# Shaping a nanobody against a bacterial DUF177 protein

The starting design is a nanobody that lies along the edge of a strand in its target, a bacterial DUF177 domain-containing protein. All structures and binding outcomes here are computed, and none has been measured.

Target sequence: MKLKISNFISLAVGYKEESDFKIKEPIDDLRLSKPIKAHLTLMRLKEGISVKIEDMETACDTACVKCLYKFSSGIKVPYAERVYYMEKPQSFDVEADQPDIFMVDLKQNEIDLTEMIRQEILLHFEPYQVCSKGCKGLCPKCGTNLNKKKCKCKIEKPDPEGTYKPFKNLKDLIK

Starting nanobody: EVQLVESGGGVVQPGGSLRLSCVASRIILLFFAMAWYRQTPGNQRDWLATIENDDSTTYADSVKGRFTVSRDNAKNTVYLQMNSLRPEDTALYYCRDENNDYWGQGTLVTVSS

Structure prediction before any mutation:
């Protein structure tokens, strides 16, 4: 999502504007199932533009780590802020791995919010999600989804002494 | 909620003029490109004019020279000045936020004697 800022960058330092926004376009490598909606605040700084995004909401397709059920999981980003610089700050360490420096495109008079939004969505995505708080998962023997039906498998309790026994019957392996 | 509210439609004689307004809420027009469209019954919406957030404008050939799009950022309002109106300009007129894909409900313009 690119914003033209020609009129905004001519304003005095400290000038602030706010707006809601909605992105329906796909963002690379994100499998979102809902448009991204958020509240945007821009503030004119001496060195550039402060971009604040609040209450960003979307959803993605994922699978439960316990039962593998596929579902749409909500993503909420309560707060994010970046400074888009007009000139690269001189204090940056040139030896560091590529830092997240956000720049105003002075040739097009634009800022590009896409990477900021992508980073924040990824940071708020939990990689190990469950479909519900009470998910019972799959039976380790037959793969039955225990949330939908019961299976007849009997699952051995862990050994009370905690000893590891990787081969219950070693003779079965020698042949 | 985001709302775009068009007004200024009505009945006008051929050759007449109208000024449509589109007031935005919860979005600020300073950041976004805005456009005007119109629709006749049974047809798809036709693009008429776009004003970019840097105030550059573009027009469909059918209205070039007769319609002027403008904006007032202090009032968060986009305008469509329509001159030399013809009966074929009769339509429901919509404003649209081109960046966020929000539409207004439309205002009716009727050009008839």
């Amino acid at each position: 999502m690119k914003l033209k800022i020609s009129n905004f960058i001519s304003l005095a330092v400290g000038y602030k504007e706010e707006s809601d926004f909605k992105i329906k376009e796909p963002i690379d490598d994100l499998r979102l199932s809902k448009p991204i909606k958020a509240h945007l605040t821009l503030m004119r700084l001496k060195e550039g533009i402060s971009v604040k995004i609040e209450d960003m909401e979307t959803a993605c397709d994922t699978a439960c780590v316990k039962c593998l059920y596929k579902f749409s999981s909500g993503i909420k980003v309560p707060y994010a802020e970046r400074v888009y610089y007009m000139e690269k700050p001189q204090s940056f360490d040139v030896e560091a791995d590529q830092p997240d420096i956000f720049m105003v495109d002075l040739k097009q008079n634009e800022i590009d919010l896409t990477e900021m939004i992508r980073q924040e969505i990824l940071l708020h995505f939990e990689p190990y999600q469950v479909c519900s708080k009470g998910c019972k998962g799959l039976c380790p023997k037959c793969g039955t989804n225990l949330n939908k039906k019961k299976c007849k498998c009997k699952i051995e309790k862990p050994d009370p002494e905690g000893t590891y026994k990787p081969f219950k019957n070693l003779k079965d392996l020698i042949k | 909620e985001v709302q775009l509210v068009e007004s200024g439609g009505g009945v006008v004689q051929p050759g007449g003029s109208l000024r449509l307004s589109c007031v935005a809420s919860r979005i600020i027009l300073l950041f976004f490109a805005m456009a005007w469209y119109r629709q006749t019954p049974g047809n798809q919406r036709d693009w008429l004019a776009t004003i970019e957030n840097d105030d550059s404008t573009t027009y469909a050939d059918s209205v070039k020279g007769r319609f002027t799009v403008s904006r007032d950022n202090a009032k968060n309002t986009v305008y469509l000045q329509m001159n030399s109106l013809r009966p074929e300009d009769t339509a429901l007129y919509y404003c649209r936020d081109e960046n966020n894909d929000y539409w207004g409900q439309g205002t009716l313009v009727t050009v008839s004697s």

Residues are numbered sequentially along each chain, not by an antibody scheme.

In CDR1, the binder's Arg26 pairs backbones and forms a salt bridge with target Asp20, while Ile28 rests against Glu17 and Ser19. Binder Phe31 meets target Phe8, Glu17, Ser19 and Leu42, and Phe32 covers Met1, Leu3 and Ser19. In CDR2, Asn53 hydrogen-bonds with target Lys4 and Asn7. In CDR3, Asn100, Asp101 and Tyr102 engage target Phe21, Lys22 and Lys24.

Every substitution is in the nanobody, and each trial is compared with the parent, the best design so far. Because substitutions come in pairs, an outcome belongs to both.

## Trial 1

Problem: What do I28M and F31Y, both in CDR1, do to the starting design?

Solution: Computed binding goes down, and the parent stays. The variant has no reliable placement, so its contacts are unknown. Tyrosine may bring a hydroxyl too near the target's nonpolar Phe8 and Leu42, or flexible methionine may fit less well against Glu17 and Ser19.

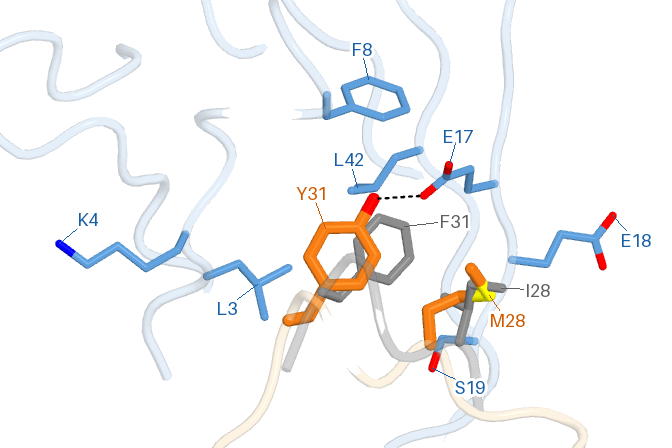
F31Y and I28M near target Phe8, Glu17, Ser19 and Leu42, with old side chains gray, new ones orange and target residues blue. These views use one predicted model apiece and draw its polar contacts as dashes; some don't hold up in repeat predictions, and the text doesn't count them.

## Trial 2

Problem: How does the design respond to I28H in CDR1 and D55H in CDR2?

Solution: The pair is predicted to improve binding and becomes the parent. His28 keeps isoleucine's backbone hydrogen bond to target Ser19 and adds a hydrogen bond to Glu17. A polar side chain plausibly suits that carboxylate better than a hydrocarbon does. Position 55 only grazes target Asn7, before and after.

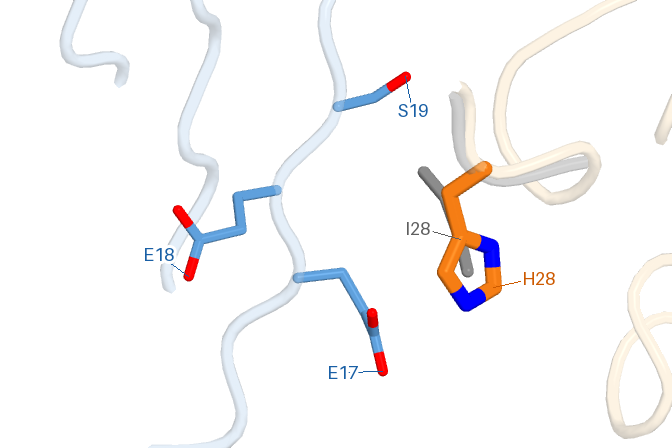
I28H beside target Glu17, Glu18 and Ser19.

## Trial 3

Problem: What follows from a smaller side chain in CDR1, H28S, and a longer one in CDR2, N53Q?

Solution: The result is a large predicted gain, and both substitutions are carried forward. Ser28 bonds to target Glu17 and Ser19 as histidine did. Gln53 stays against target Lys4 and keeps the backbone bond to Asn7, but gives up the bond to Lys4's backbone. Binder Phe32 also slips off Ser19. These contacts do not explain the gain.

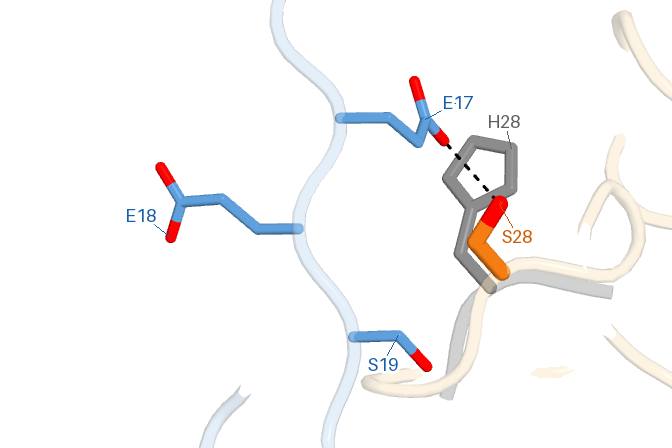
H28S beside target Glu17, Glu18 and Ser19.

## Trial 4

Problem: What happens with L30M in CDR1 and N99R in CDR3?

Solution: Computed binding goes up, making this the new parent. Leu30 rested only on target Glu17, whereas Met30 also reaches the nonpolar Phe8 and Leu11. Asn99 merely brushed target Lys22, but Arg99 hydrogen-bonds to the backbone of Lys2 and lies against Ile23. The longer reach of both side chains seems to outweigh the loss of binder Asp101's salt bridge to Lys24.

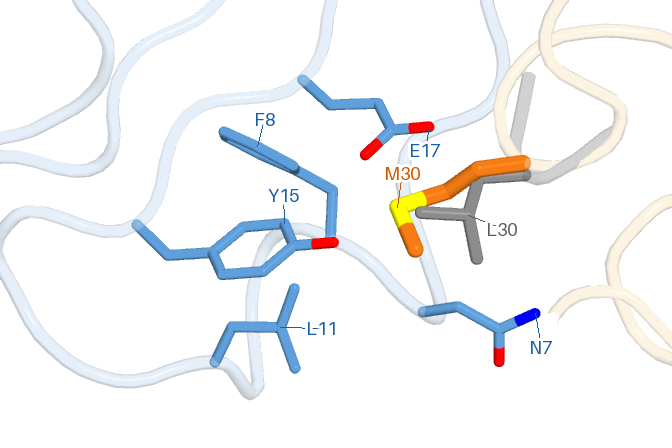
L30M near target Phe8, Leu11 and Glu17.

## Trial 5

Problem: How do R26Q and F32V, both in CDR1, affect the complex?

Solution: They are predicted to destabilize it greatly, and neither is kept. No dependable pose emerges. In the parent, Arg26 lies against target Asp20 and Phe32 against Leu3. Glutamine removes a positive charge beside an acid, and valine may be too short to reach the leucine.

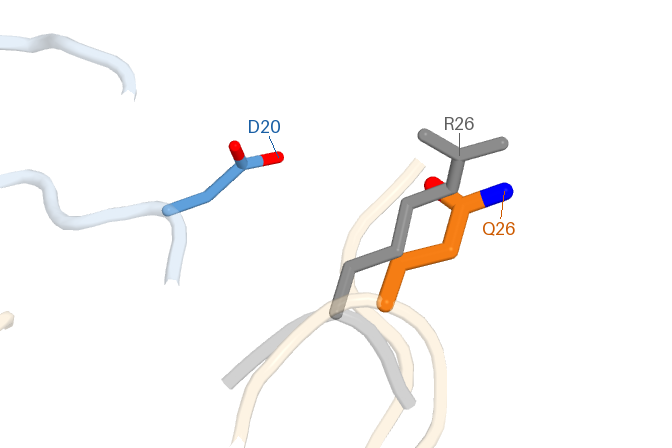
R26Q beside target Asp20, with the variant overlaid on the earlier design's pose.

## Trial 6

Problem: What is the effect of F31W in CDR1 with D101S in CDR3?

Solution: Computed binding drops sharply, so the parent stands. The variant's position is uncertain. The parent's Phe31 nestles among target Leu3, Phe8, Glu17, Ser19, Leu40 and Leu42, where tryptophan may be too bulky. Binder Asp101 by now pairs backbones and forms a salt bridge with target Lys22, and serine cannot supply that charge.

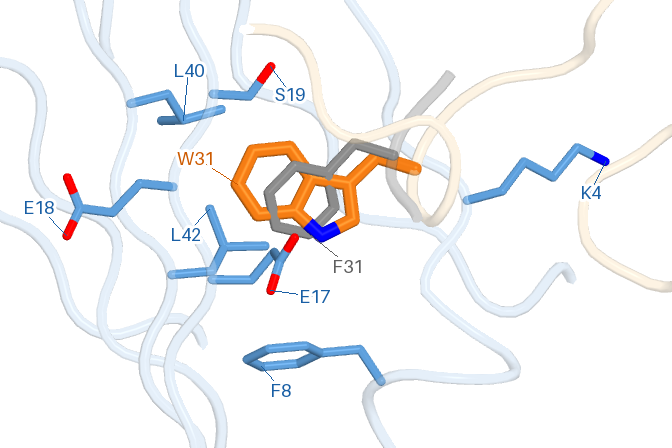
F31W among target Phe8, Glu17, Ser19, Leu40 and Leu42.

## Trial 7

Problem: How does the design fare with N100W and Y102Q in CDR3?

Solution: It takes a large predicted loss, and the pair is dropped. Trp100 spreads over target Asp20, Phe21 and Lys22 but lacks asparagine's hydrogen bond to the Lys22 backbone. Tyr102 lay against Phe21 and Lys22, whereas Gln102 makes no lasting contact. Binder Phe31 also loses target Leu40, and Phe32 loses Leu3. The new ring apparently cannot compensate.

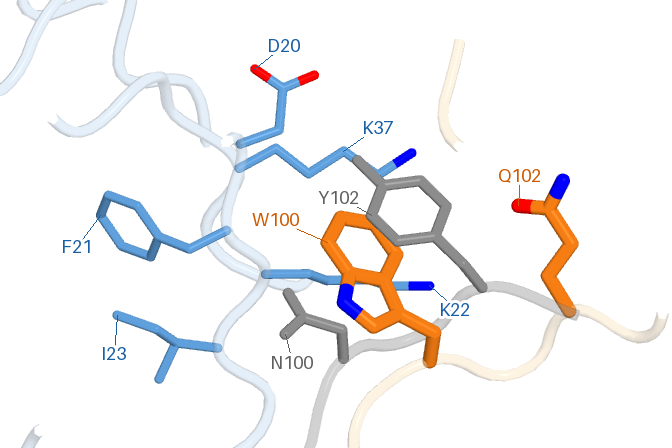
N100W and Y102Q near target Asp20, Phe21 and Lys22.

## Trial 8

Problem: What comes of S28T in CDR1 and N100E in CDR3?

Solution: The pair is predicted to impair binding severely and is set aside. Thr28 keeps the bond to target Ser19 but trades Glu17 for the backbone of Glu18. Glu100 leaves target Phe21 and Lys22 for a backbone bond to Lys24. Binder Met30 gains Asn7 and Asp101 regains Lys24, but nonpolar contacts with target Leu3, Leu11 and Leu40 disappear. This suggests that the loops shift to a poorer fit.

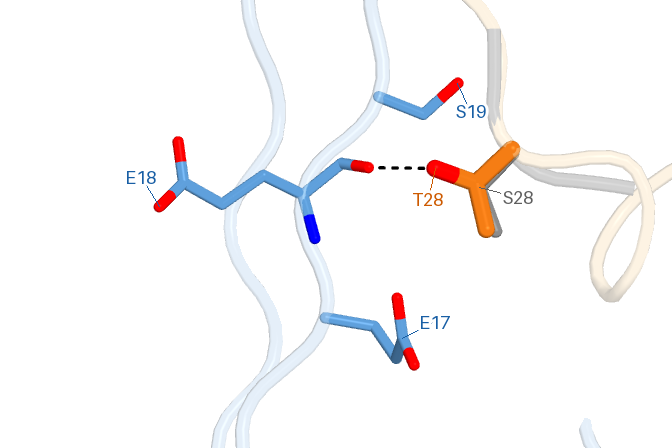
S28T beside target Glu17, Glu18 and Ser19.

## Trial 9

Problem: What if CDR1 gains a polar residue, F32Q, and CDR3 a nonpolar one, R99L?

Solution: Computed binding falls a long way, and the parent is retained. The variant cannot be placed with confidence. Glutamine is probably a poorer partner than phenylalanine for target Leu3, and leucine's side chain cannot reproduce arginine's hydrogen bond to the target's Lys2 backbone.

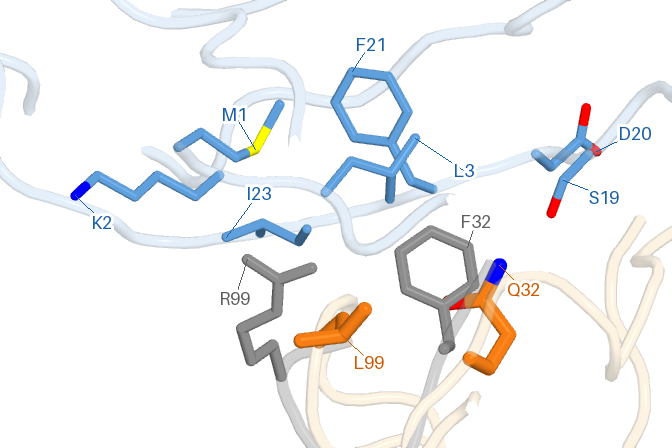
R99L and F32Q near target Lys2, Leu3 and Ile23, with the variant overlaid on the earlier design's pose.

## Trial 10

Problem: What happens when F31V in CDR1 and Y102L in CDR3 replace rings with aliphatic side chains?

Solution: A large loss is predicted, and neither substitution stays. There is no trustworthy pose to inspect. Valine probably underfills the space between target Leu3, Phe8, Leu40 and Leu42, while leucine lacks tyrosine's flat face for Phe21 and Lys22.

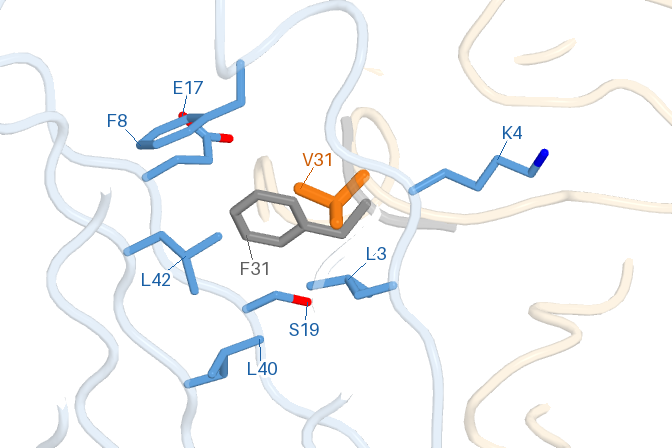
F31V among target Leu3, Phe8, Leu40 and Leu42, with the variant overlaid on the earlier design's pose.

## Trial 11

Problem: How do the hydroxyl-bearing substitutions I27T and F31S in CDR1 affect binding?

Solution: They are predicted to impair it greatly, leaving the parent in place. The model finds no convincing arrangement. Ile27 only skims target Ser19 and Asp20, so the likelier cause is small, polar serine vacating Phe31's largely nonpolar site, though the pair cannot be separated.

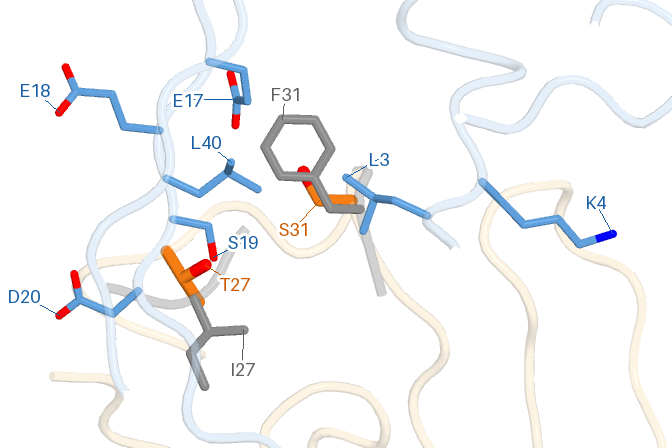
F31S and I27T near target Leu3, Ser19, Asp20 and Leu40, with the variant overlaid on the earlier design's pose.

## Trial 12

Problem: What do M30Y in CDR1 and D101G in CDR3 do?

Solution: Computed binding goes down steeply, and both are discarded. How the variant sits is unresolved. Rigid tyrosine may not follow methionine's path along target Phe8, Leu11 and Glu17. Glycine removes the charge facing target Lys22 and may loosen the loop.

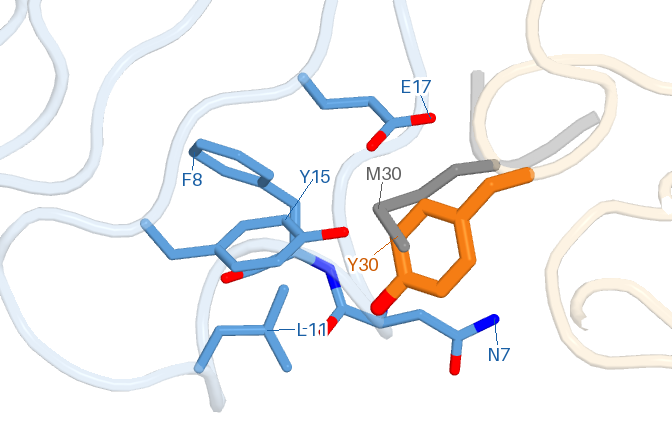
M30Y near target Phe8, Leu11 and Glu17, with the variant overlaid on the earlier design's pose.

## Trial 13

Problem: What about M30F and D101A at the same positions?

Solution: This pair is predicted to destabilize the complex, so the parent stays. Phe30 keeps target Phe8 and Glu17 but exchanges Leu11 for Ile5. Binder Phe31 loses Phe8 and Leu40, perhaps displaced by the neighbouring ring, and Gln53 loses its bond to Asn7. Ala101 gives up aspartate's salt bridge and backbone pairing with target Lys22, although binder Asn100 gains a backbone bond there.

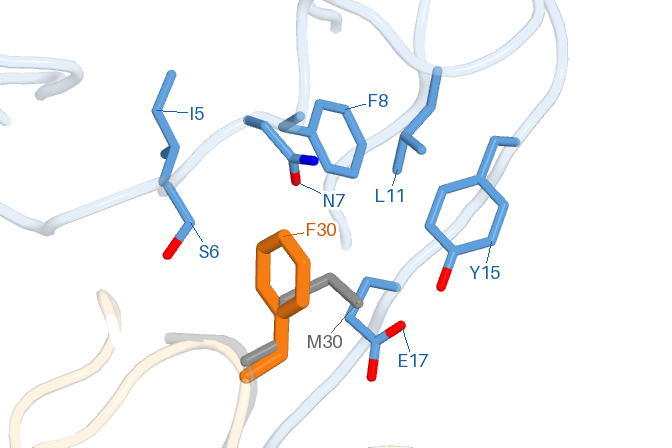
M30F near target Ile5, Phe8, Leu11 and Glu17.

## Trial 14

Problem: How does the complex respond to N100G and Y102R in CDR3?

Solution: The predicted loss is large, and the parent is unchanged. The variant settles into no credible pose. Glycine has no side chain to rest on target Phe21 or bond to the Lys22 backbone, and arginine may be repelled by Lys22's positive charge.

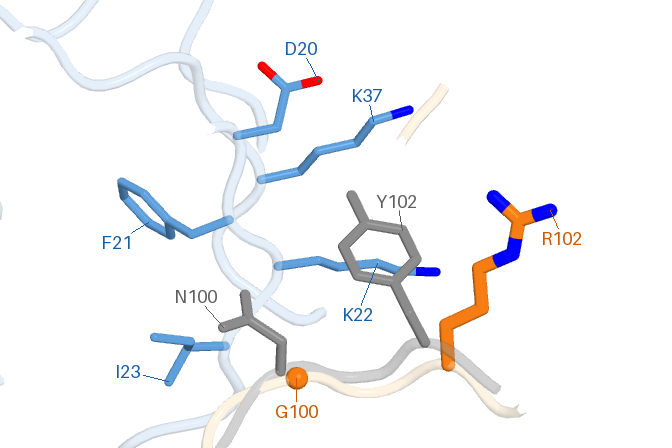
N100G and Y102R near target Phe21 and Lys22, with the variant overlaid on the earlier design's pose.

## Trial 15

Problem: What results from F32Y in CDR1 together with Q53N, a reversion in CDR2?

Solution: Computed binding goes down by a wide margin, and the pair is not adopted. Tyr32 keeps target Leu3 and adds hydrogen bonds to Ser19 and the Asp20 backbone. Asn53 recovers its bond to the Lys4 backbone, and binder Asn100 and Asp101 gain links to Lys22 and Lys24, respectively. However, binder Arg99 loses Lys2 and Ile23, and Phe31 loses Leu40. The added polar contacts seem not to repay those losses.

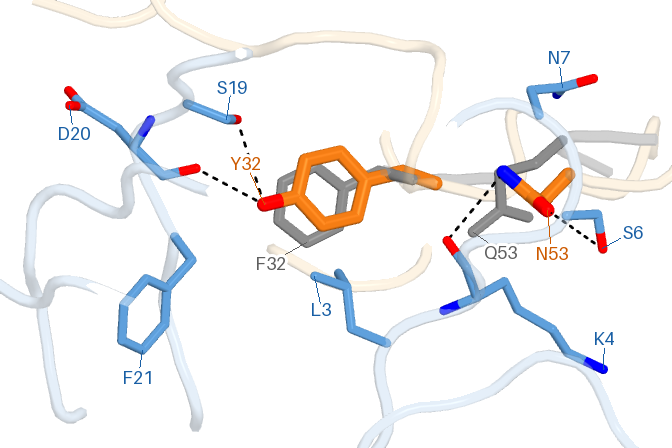
F32Y and Q53N near target Leu3, Lys4, Asn7, Ser19 and Asp20.

## What this target wants from a binder

The best design comes from trial 4 and carries I28S, L30M, N53Q, D55H and N99R. It is predicted to bind far better than the starting design, with a confidently modelled interface.

Final nanobody: EVQLVESGGGVVQPGGSLRLSCVASRISLMFFAMAWYRQTPGNQRDWLATIEQDHSTTYADSVKGRFTVSRDNAKNTVYLQMNSLRPEDTALYYCRDERNDYWGQGTLVTVSS

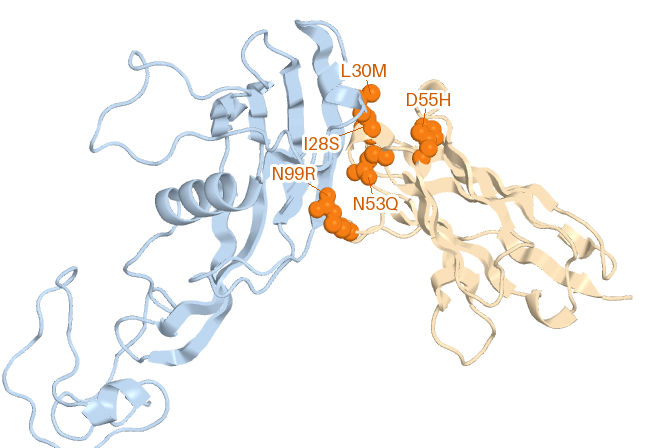
The final complex, with the target pale blue, the binder pale orange and side chains that differ from the start as orange spheres.

In CDR1, the predictions favor Phe31 in the hollow formed by target Leu3, Phe8, Leu40 and Leu42, flanked by flexible Met30 reaching Leu11 and by Phe32 against Leu3. Along the target's strand, they favor Arg26 at Asp20 and a small polar Ser28 that bonds to Glu17.

In CDR2, they favor Gln53 beside target Lys4 and Asn7, though the contacts do not show why. In CDR3, they favor long Arg99 reaching target Lys2 and Ile23, Asn100 bonding to the Lys22 backbone, acidic Asp101 facing that lysine's charge, and aromatic Tyr102 against Phe21.

With the caution that every substitution was tested in a pair, the predictions argue against resizing Phe31, making positions 31 or 32 more polar, placing a ring at 30, removing the charge at 101, or replacing Asn100 and Tyr102. They also discourage adding hydrogen bonds at the expense of the existing nonpolar fit.